An antibody Fv against a Streptomyces phosphopantetheine-binding protein

The starting design is an Fv that sits across two acidic regions of a Streptomyces phosphopantetheine-binding protein, with one chain on each. All structures and outcomes here come from computation, and none from experiment.

Target: MSEPATNTAAHASAPLTRETLLTDIAEVLDEDPGNIGWDDDLLDVGLDSIRLMHLTVRWRAAGVDIALLDLATETTPGAWWDLIQAADGHRQEATTPPTP

Starting design: VH: DVQLQESGPSLVKPSQTLSLTCSVTGDSVRSSRWSWIRKFPGNRLEYMGYVSRRGNTFYNPSLKSRISITRDTSKNQYYLDLNSVTTEDTATYYCANYSGKYWGQGTLVTVSA VL: DIVLTQSPATLSVTPGNSVSLSCRASQSVSLKLHWYQQKSHESPRLLIKFARLLESGIPSRFSGSGSGTDFTLSINSVETEDFGMYFCQQRAQLPLTFGGGTKLEIK

Folding the sequences together gives this model.
Amino acid sequence: MSEPATNTAAHASAPLTRETLLTDIAEVLDEDPGNIGWDDDLLDVGLDSIRLMHLTVRWRAAGVDIALLDLATETTPGAWWDLIQAADGHRQEATTPPTP
Amino acid sequence: DVQLQESGPSLVKPSQTLSLTCSVTGDSVRSSRWSWIRKFPGNRLEYMGYVSRRGNTFYNPSLKSRISITRDTSKNQYYLDLNSVTTEDTATYYCANYSGKYWGQGTLVTVSA
Amino acid sequence: DIVLTQSPATLSVTPGNSVSLSCRASQSVSLKLHWYQQKSHESPRLLIKFARLLESGIPSRFSGSGSGTDFTLSINSVETEDFGMYFCQQRAQLPLTFGGGTKLEIK
Repeated sequence: MSEPATNTAAHASAPLTRETLLTDIAEVLDEDPGNIGWDDDLLDVGLDSIRLMHLTVRWRAAGVDIALLDLATETTPGAWWDLIQAADGHRQEATTPPTP
Repeated sequence: DVQLQESGPSLVKPSQTLSLTCSVTGDSVRSSRWSWIRKFPGNRLEYMGYVSRRGNTFYNPSLKSRISITRDTSKNQYYLDLNSVTTEDTATYYCANYSGKYWGQGTLVTVSA
Repeated sequence: DIVLTQSPATLSVTPGNSVSLSCRASQSVSLKLHWYQQKSHESPRLLIKFARLLESGIPSRFSGSGSGTDFTLSINSVETEDFGMYFCQQRAQLPLTFGGGTKLEIK
């Protein structure tokens, strides 16, 4: 008797965390998340307009209301996290405070 | 933690070049974007420009022909050169990271005969 | 360049009262506006990121609101350590620009 599938429901709007932010960025850049620093300029790590568009589409599907152009003028993971937290579209109660 | 410290002359004569150094500790100059900002008498702040992680620069168009920002990654320092100064360049000069989280203490540079 | 107009130029307040400082941009900057405090003989201190986000280590009596062209920094129950200059900075367009400042002084 096999167990039924345990994937009963994936959150369509699972909250974005610091760790999932870095994982999503690393995935788009084909990098290890441990190689991406919070204050690294992502343009220097290989971010381009196509990869940025893919990230914004993914995050918009997760309920993050952020414009592509807002991310393009601040290109560090830290600035992106802050900008997303400031926007109303992904304001969820965080279980972990922001890194100082 | 990240600390920035400006150094250089406090008095420069008109028509000369103002040269300042920012020493960075707790982070690599190569890993971030680094800015120069100045504050004039009367509390007006002006963003002067930055040097990026890749060594690319941005200069405020108001200063473009006179300003140069460079870095030396082996010394973990970046620099401001402002050519052909006048008394209107008298200000407190700050180095800062691009996000504005970390600032040096500021150095007053007076341009006077 | 994007011009930021801060008002009032000077605001006198008795400690314990609440105040609001205004910053108006000449064109939309979305949420890309920072607030700084600068006390005499100190460097600027980042208070609010992206119009609304309190910087780590800043007291919760500080808050920011607005988007687009109209922004407000609020200080609930002003303390004696809060007196000094306050500057807004837009980050939507290079060169980054600052407002002319609001001086918060004791009444």

Numbering runs sequentially along each chain, and binder residues are labelled heavy or light. Heavy R33 forms a salt bridge with target D41, while heavy R53 and R54 rest against target D44. Light S30 and K32 hydrogen-bond around target D70, and light R91 pairs with target E74. Light L31, K49, F50 and L53 cover the target helix running from A79 to A87.

Round 1 combines heavy R54E with light R91S, and predicted affinity falls. The variant cannot be placed reliably on the target. Glutamate in CDR-H2 would put a negative charge beside target D44, and serine in CDR-L3 gives up the salt bridge to target E74. Either could be responsible.

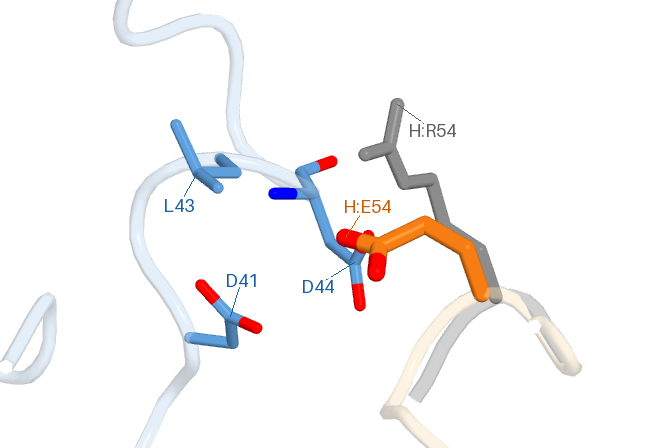
Heavy R54E near target D41, L43 and D44, with the variant laid onto the earlier pose, the old side chain gray, the new one orange and target residues blue. Here and below, any dashes link polar atoms that lie close in one sampled model; the text goes by what most predictions agree on, which may be fewer bonds.

Round 2 tries light L31T, which scores below the starting design. The CDR-L1 leucine lies against target A86 and A87, and with threonine the binding mode becomes uncertain. A shorter, more polar side chain is probably a poor cover for two alanine methyl groups.

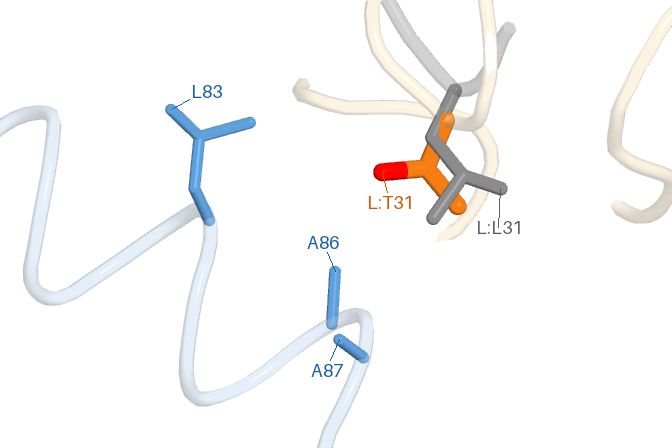
Light L31T with target L83, A86 and A87.

Round 3 pairs heavy S32L with light F50L and is inferior by the score, with no dependable pose. Heavy S32, in CDR-H1, only grazes target D39, whereas light F50, in CDR-L2, packs against target E74, A79, D82 and L83. The ring has more to lose, though this pair cannot assign blame.

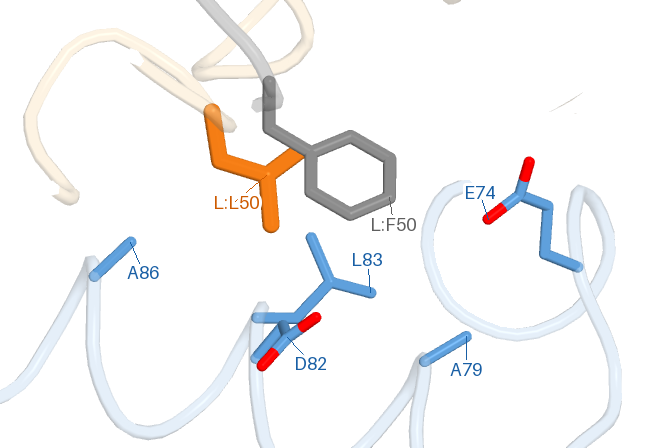
Light F50L with target E74, A79, D82, L83 and A86.

In round 4, light S30Y and K32H leave predicted affinity about level. Tyrosine trades the serine's hydrogen bond to target D70 for packing on L69. Histidine loses the lysine's bonds to target L69 and T73, but still bonds to D70 and packs against D70, T73 and L83. Gains and losses seem to cancel, and the starting design remains the current lead.

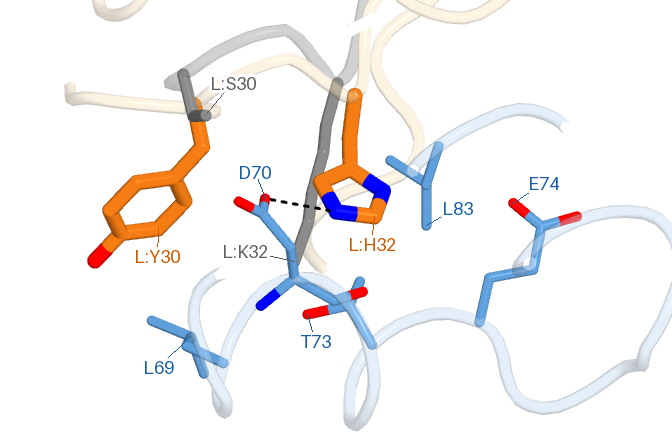
Light K32H and S30Y with target L69, D70, T73, E74 and L83.

Round 5 makes light F50L and R52H, and the result is expected to be a weaker binder. No clear docking emerges. Light R52, also in CDR-L2, merely brushes target A86 and R91, so suspicion again falls on the lost ring, without proof.

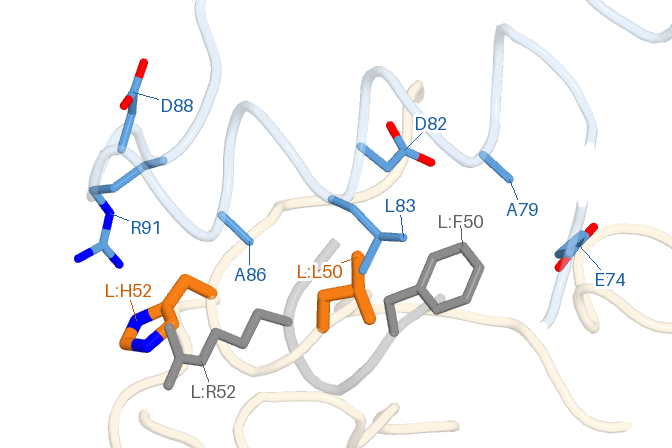
Light F50L and R52H with target E74, A79, D82, L83, A86, D88 and R91.

Round 6 brings heavy R54N and light L31F, and predicted affinity rises. Asparagine keeps the arginine's contacts with target D44 and adds a hydrogen bond to its backbone. Phenylalanine packs on target A87, while light R52 and L53 now rest on A86. The extra bond or the redistributed packing could explain the gain, and both replacements enter the current lead.

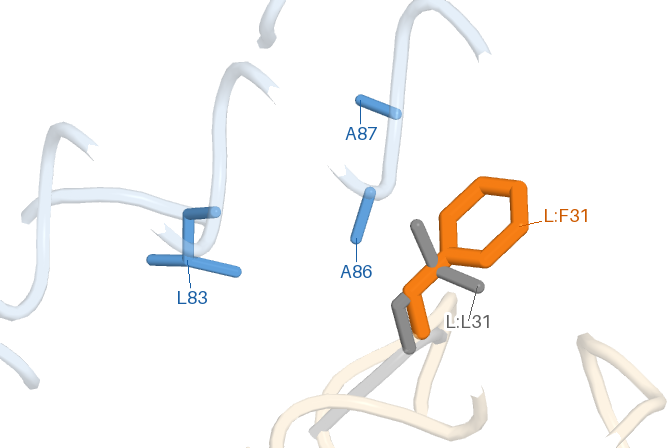
Light L31F with target L83, A86 and A87.

With heavy S32I and S52T, round 7 scores about even with the current lead. Isoleucine stays at the fringe of target D39, and threonine in CDR-H2 preserves the serine's hydroxyl and its hydrogen bond to target D44. Neither is kept.

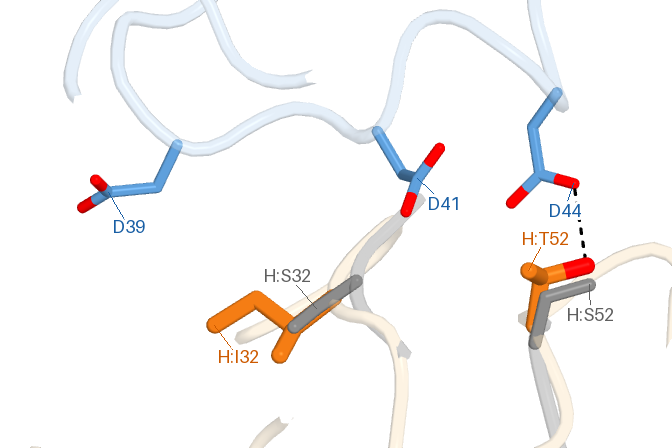
Heavy S32I and S52T with target D39, D41 and D44.

Round 8 tests heavy N56K, which scores far below the current lead. This CDR-H2 asparagine hardly reaches target D44, yet with lysine the complex has no trustworthy pose. A positive charge near an aspartate looks attractive, and the contacts do not explain the loss.

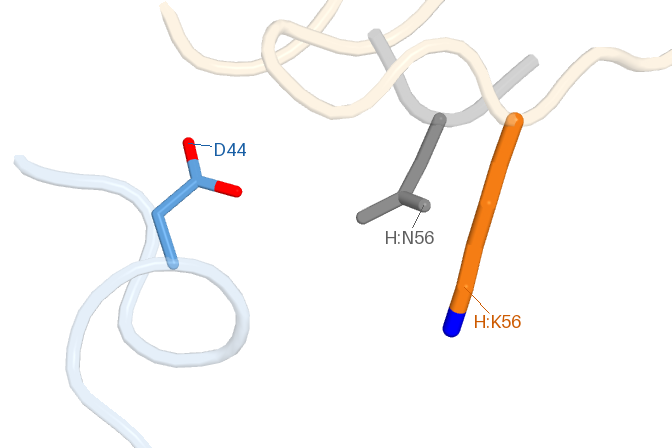
Heavy N56K beside target D44.

Round 9 takes light F50L alone, and predicted affinity falls sharply. In the current lead the ring lies against target E74, D82 and L83, and leucine leaves the docking unresolved. Hydrophobicity alone appears insufficient; the site probably needs the broad, flat face of phenylalanine.

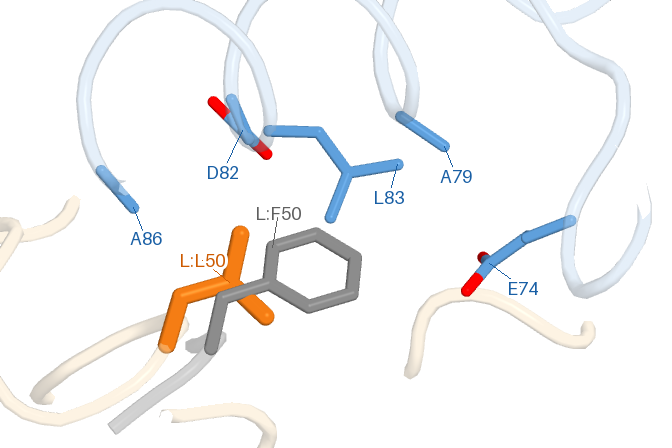
Light F50L with target E74, A79, D82, L83 and A86.

Round 10 combines heavy N56R with light F50H and is far inferior by the score. The variant has no settled position on the target. Histidine offers target L83 a smaller, more polar ring, and arginine puts a long cation where lysine already fared badly, so both are suspects.

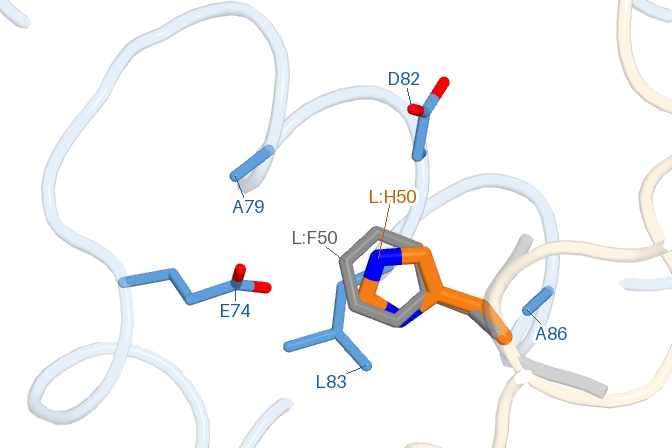
Light F50H with target E74, A79, D82, L83 and A86.

In round 11, heavy S52T and light F50P give what is expected to be a much weaker binder, again without a credible pose. Threonine kept the bond to target D44 in round 7. The likelier cause is proline, which removes the ring and constrains the CDR-L2 backbone.

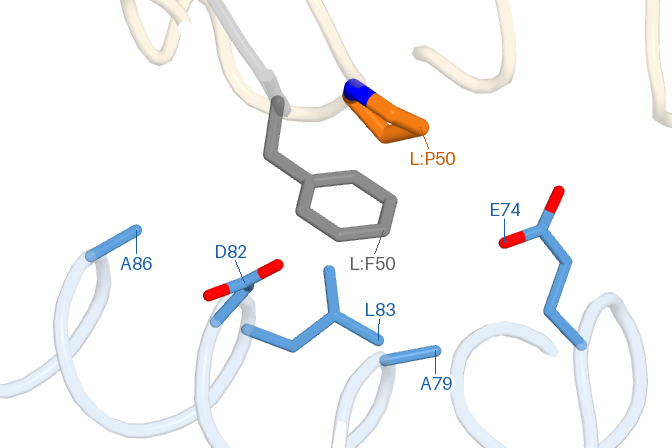
Light F50P with target E74, A79, D82, L83 and A86.

Round 12 makes heavy R53K and light K32S, and predicted affinity drops steeply. The model cannot orient this variant with confidence. Heavy R53 only skims target D44 in the current lead, but light K32 bonds to target D70 and T73 and packs on L83. Serine is probably too short to span that site, although the heavy replacement may contribute.

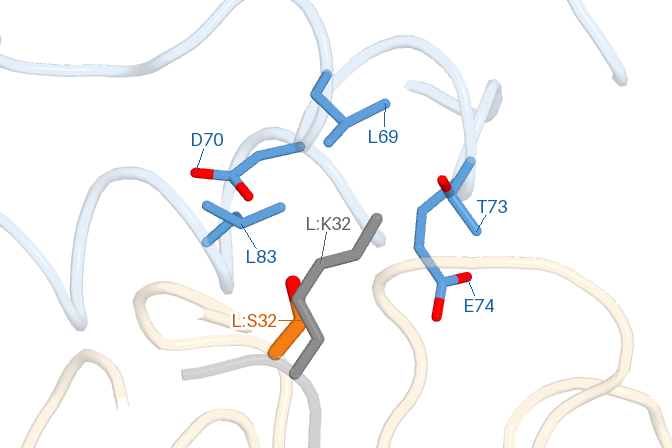
Light K32S with target L69, D70, T73, E74 and L83.

Round 13 tries light S30R, which is superior by the score. Serine offered a hydrogen bond to target D70; arginine forms salt bridges with both D65 and D70 and bonds to the D65 backbone. Light K32 also gains a salt bridge to target E74. A long, positive side chain evidently suits this acidic patch, and the variant becomes the current lead.

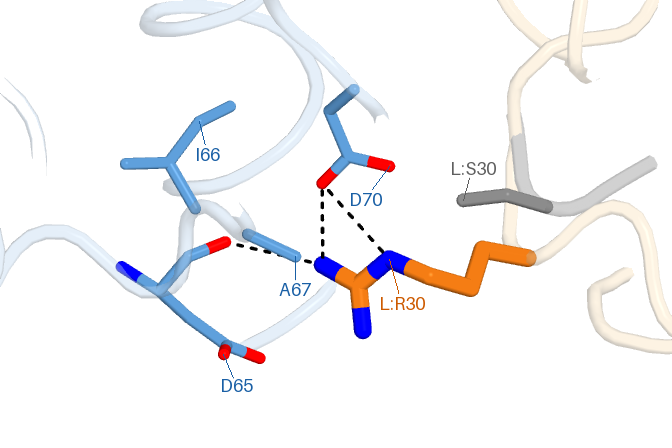
Light S30R with target D65, I66, A67 and D70.

Round 14, heavy S52Y with light L53F, scores far below the current lead and yields no convincing pose. Heavy S52 now lies at the edge of target D41 and D44, and light L53, in CDR-L2, packs on target D82 and A86. Either new ring might crowd its site.

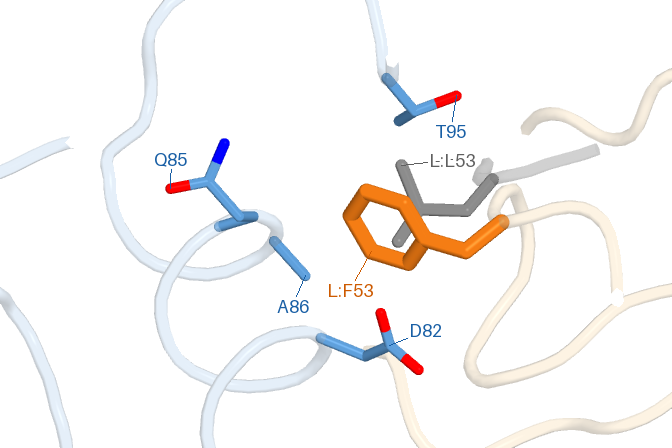
Light L53F with target D82, Q85, A86 and T95.

Round 15 tests light K32R, and predicted affinity falls a long way. Arginine still packs on target D70 and L83, and forms a salt bridge with D70 and a bond to the L69 backbone. However, it loses the lysine's links to target T73 and E74. Since the tolerated histidine also touched T73, fit against that residue may matter more than charge.

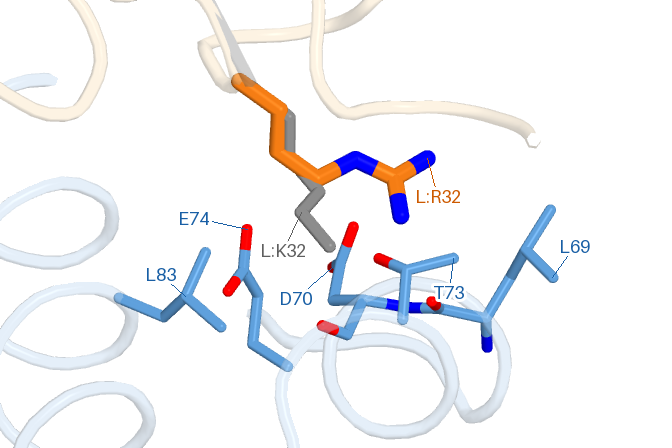
Light K32R with target L69, D70, T73, E74 and L83.

Round 16 pairs heavy N54K with light R30M and is much inferior by the score, its placement left uncertain. Methionine cannot make the arginine's salt bridges to target D65 and D70, and lysine displaces the asparagine packed against target D44. The lost charge is a plausible cause, but it is not isolated.

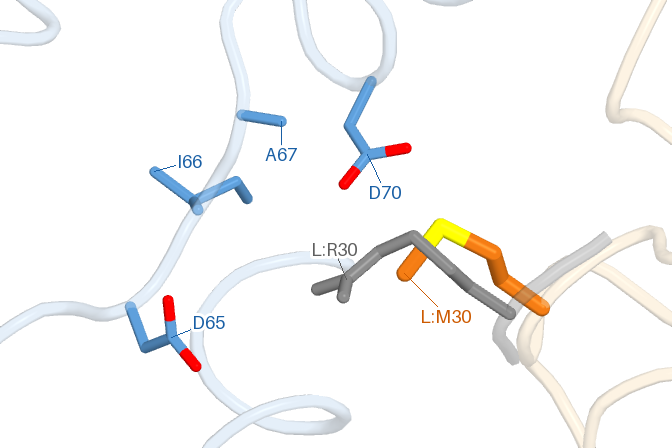
Light R30M with target D65, I66, A67 and D70.

Round 17 introduces light F31L and K32F, and the result is expected to be a stronger binder. The pose shifts. Leucine, restored, covers target A86 and A87, while the new phenylalanine replaces the lysine's polar bonds with packing against target D70, T73 and L83. Light R30 leaves target D65 and gains contacts with L69 and T73, and heavy Y98 trades a bond to the T73 backbone for packing on E74. The ring may fill this site better than lysine, but the credit belongs to the pair, and both enter the current lead.

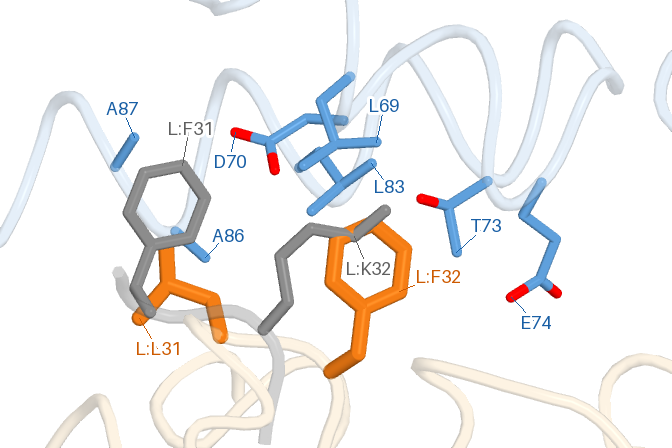
Light K32F and F31L with target L69, D70, T73, E74, L83, A86 and A87.

Round 18 tries light S56I, and predicted affinity is essentially unchanged. Neither side chain at this CDR-L2 position makes lasting contact with the target, and the replacement is not kept.

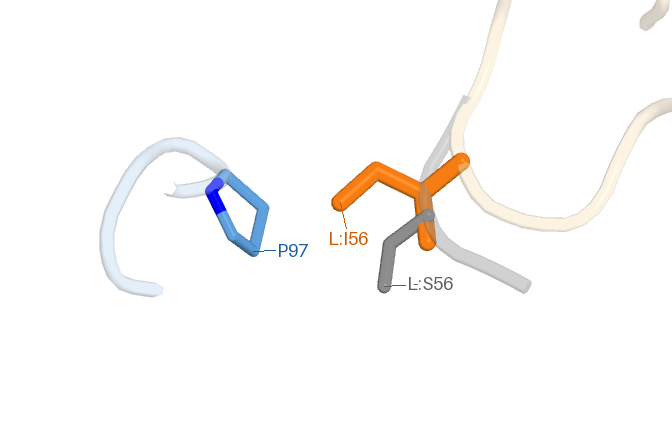
Light S56I with target P97.

The best design overall is that of round 17, which differs from the start by heavy R54N, light S30R and light K32F. It scores far above the starting design, and its interface is predicted with confidence.

Final design: VH: DVQLQESGPSLVKPSQTLSLTCSVTGDSVRSSRWSWIRKFPGNRLEYMGYVSRNGNTFYNPSLKSRISITRDTSKNQYYLDLNSVTTEDTATYYCANYSGKYWGQGTLVTVSA VL: DIVLTQSPATLSVTPGNSVSLSCRASQSVRLFLHWYQQKSHESPRLLIKFARLLESGIPSRFSGSGSGTDFTLSINSVETEDFGMYFCQQRAQLPLTFGGGTKLEIK

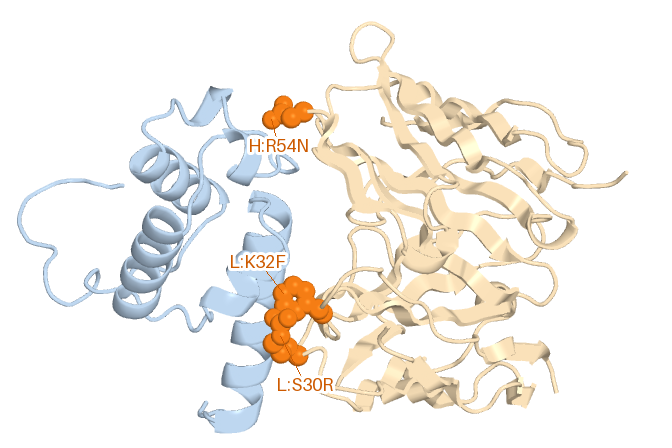
The whole final complex, with the target pale blue, the binder pale orange and the side chains that differ from the start as orange spheres.

The predictions favor a nonpolar center surrounded by well-placed positive charges. In the center, light F50 and F32 both lie on target L83, with light L31 covering A86 and A87 and light L53 resting on D82 and Q85. Around them, light R30, R91 and K49 pair with target D70, E74 and D82, respectively. Heavy R30 and R53 engage target D40, heavy R33 takes D41, and small polar side chains complete that side, with heavy S32 bonding to the target backbone at D39 and D41 and heavy N54 to D44.

The predictions argue against giving up phenylalanine at light 50, putting a small polar residue at light 31, or using arginine at light 32 or lysine at heavy 56. Acidic as this surface is, positive charge appears to help only where its geometry fits.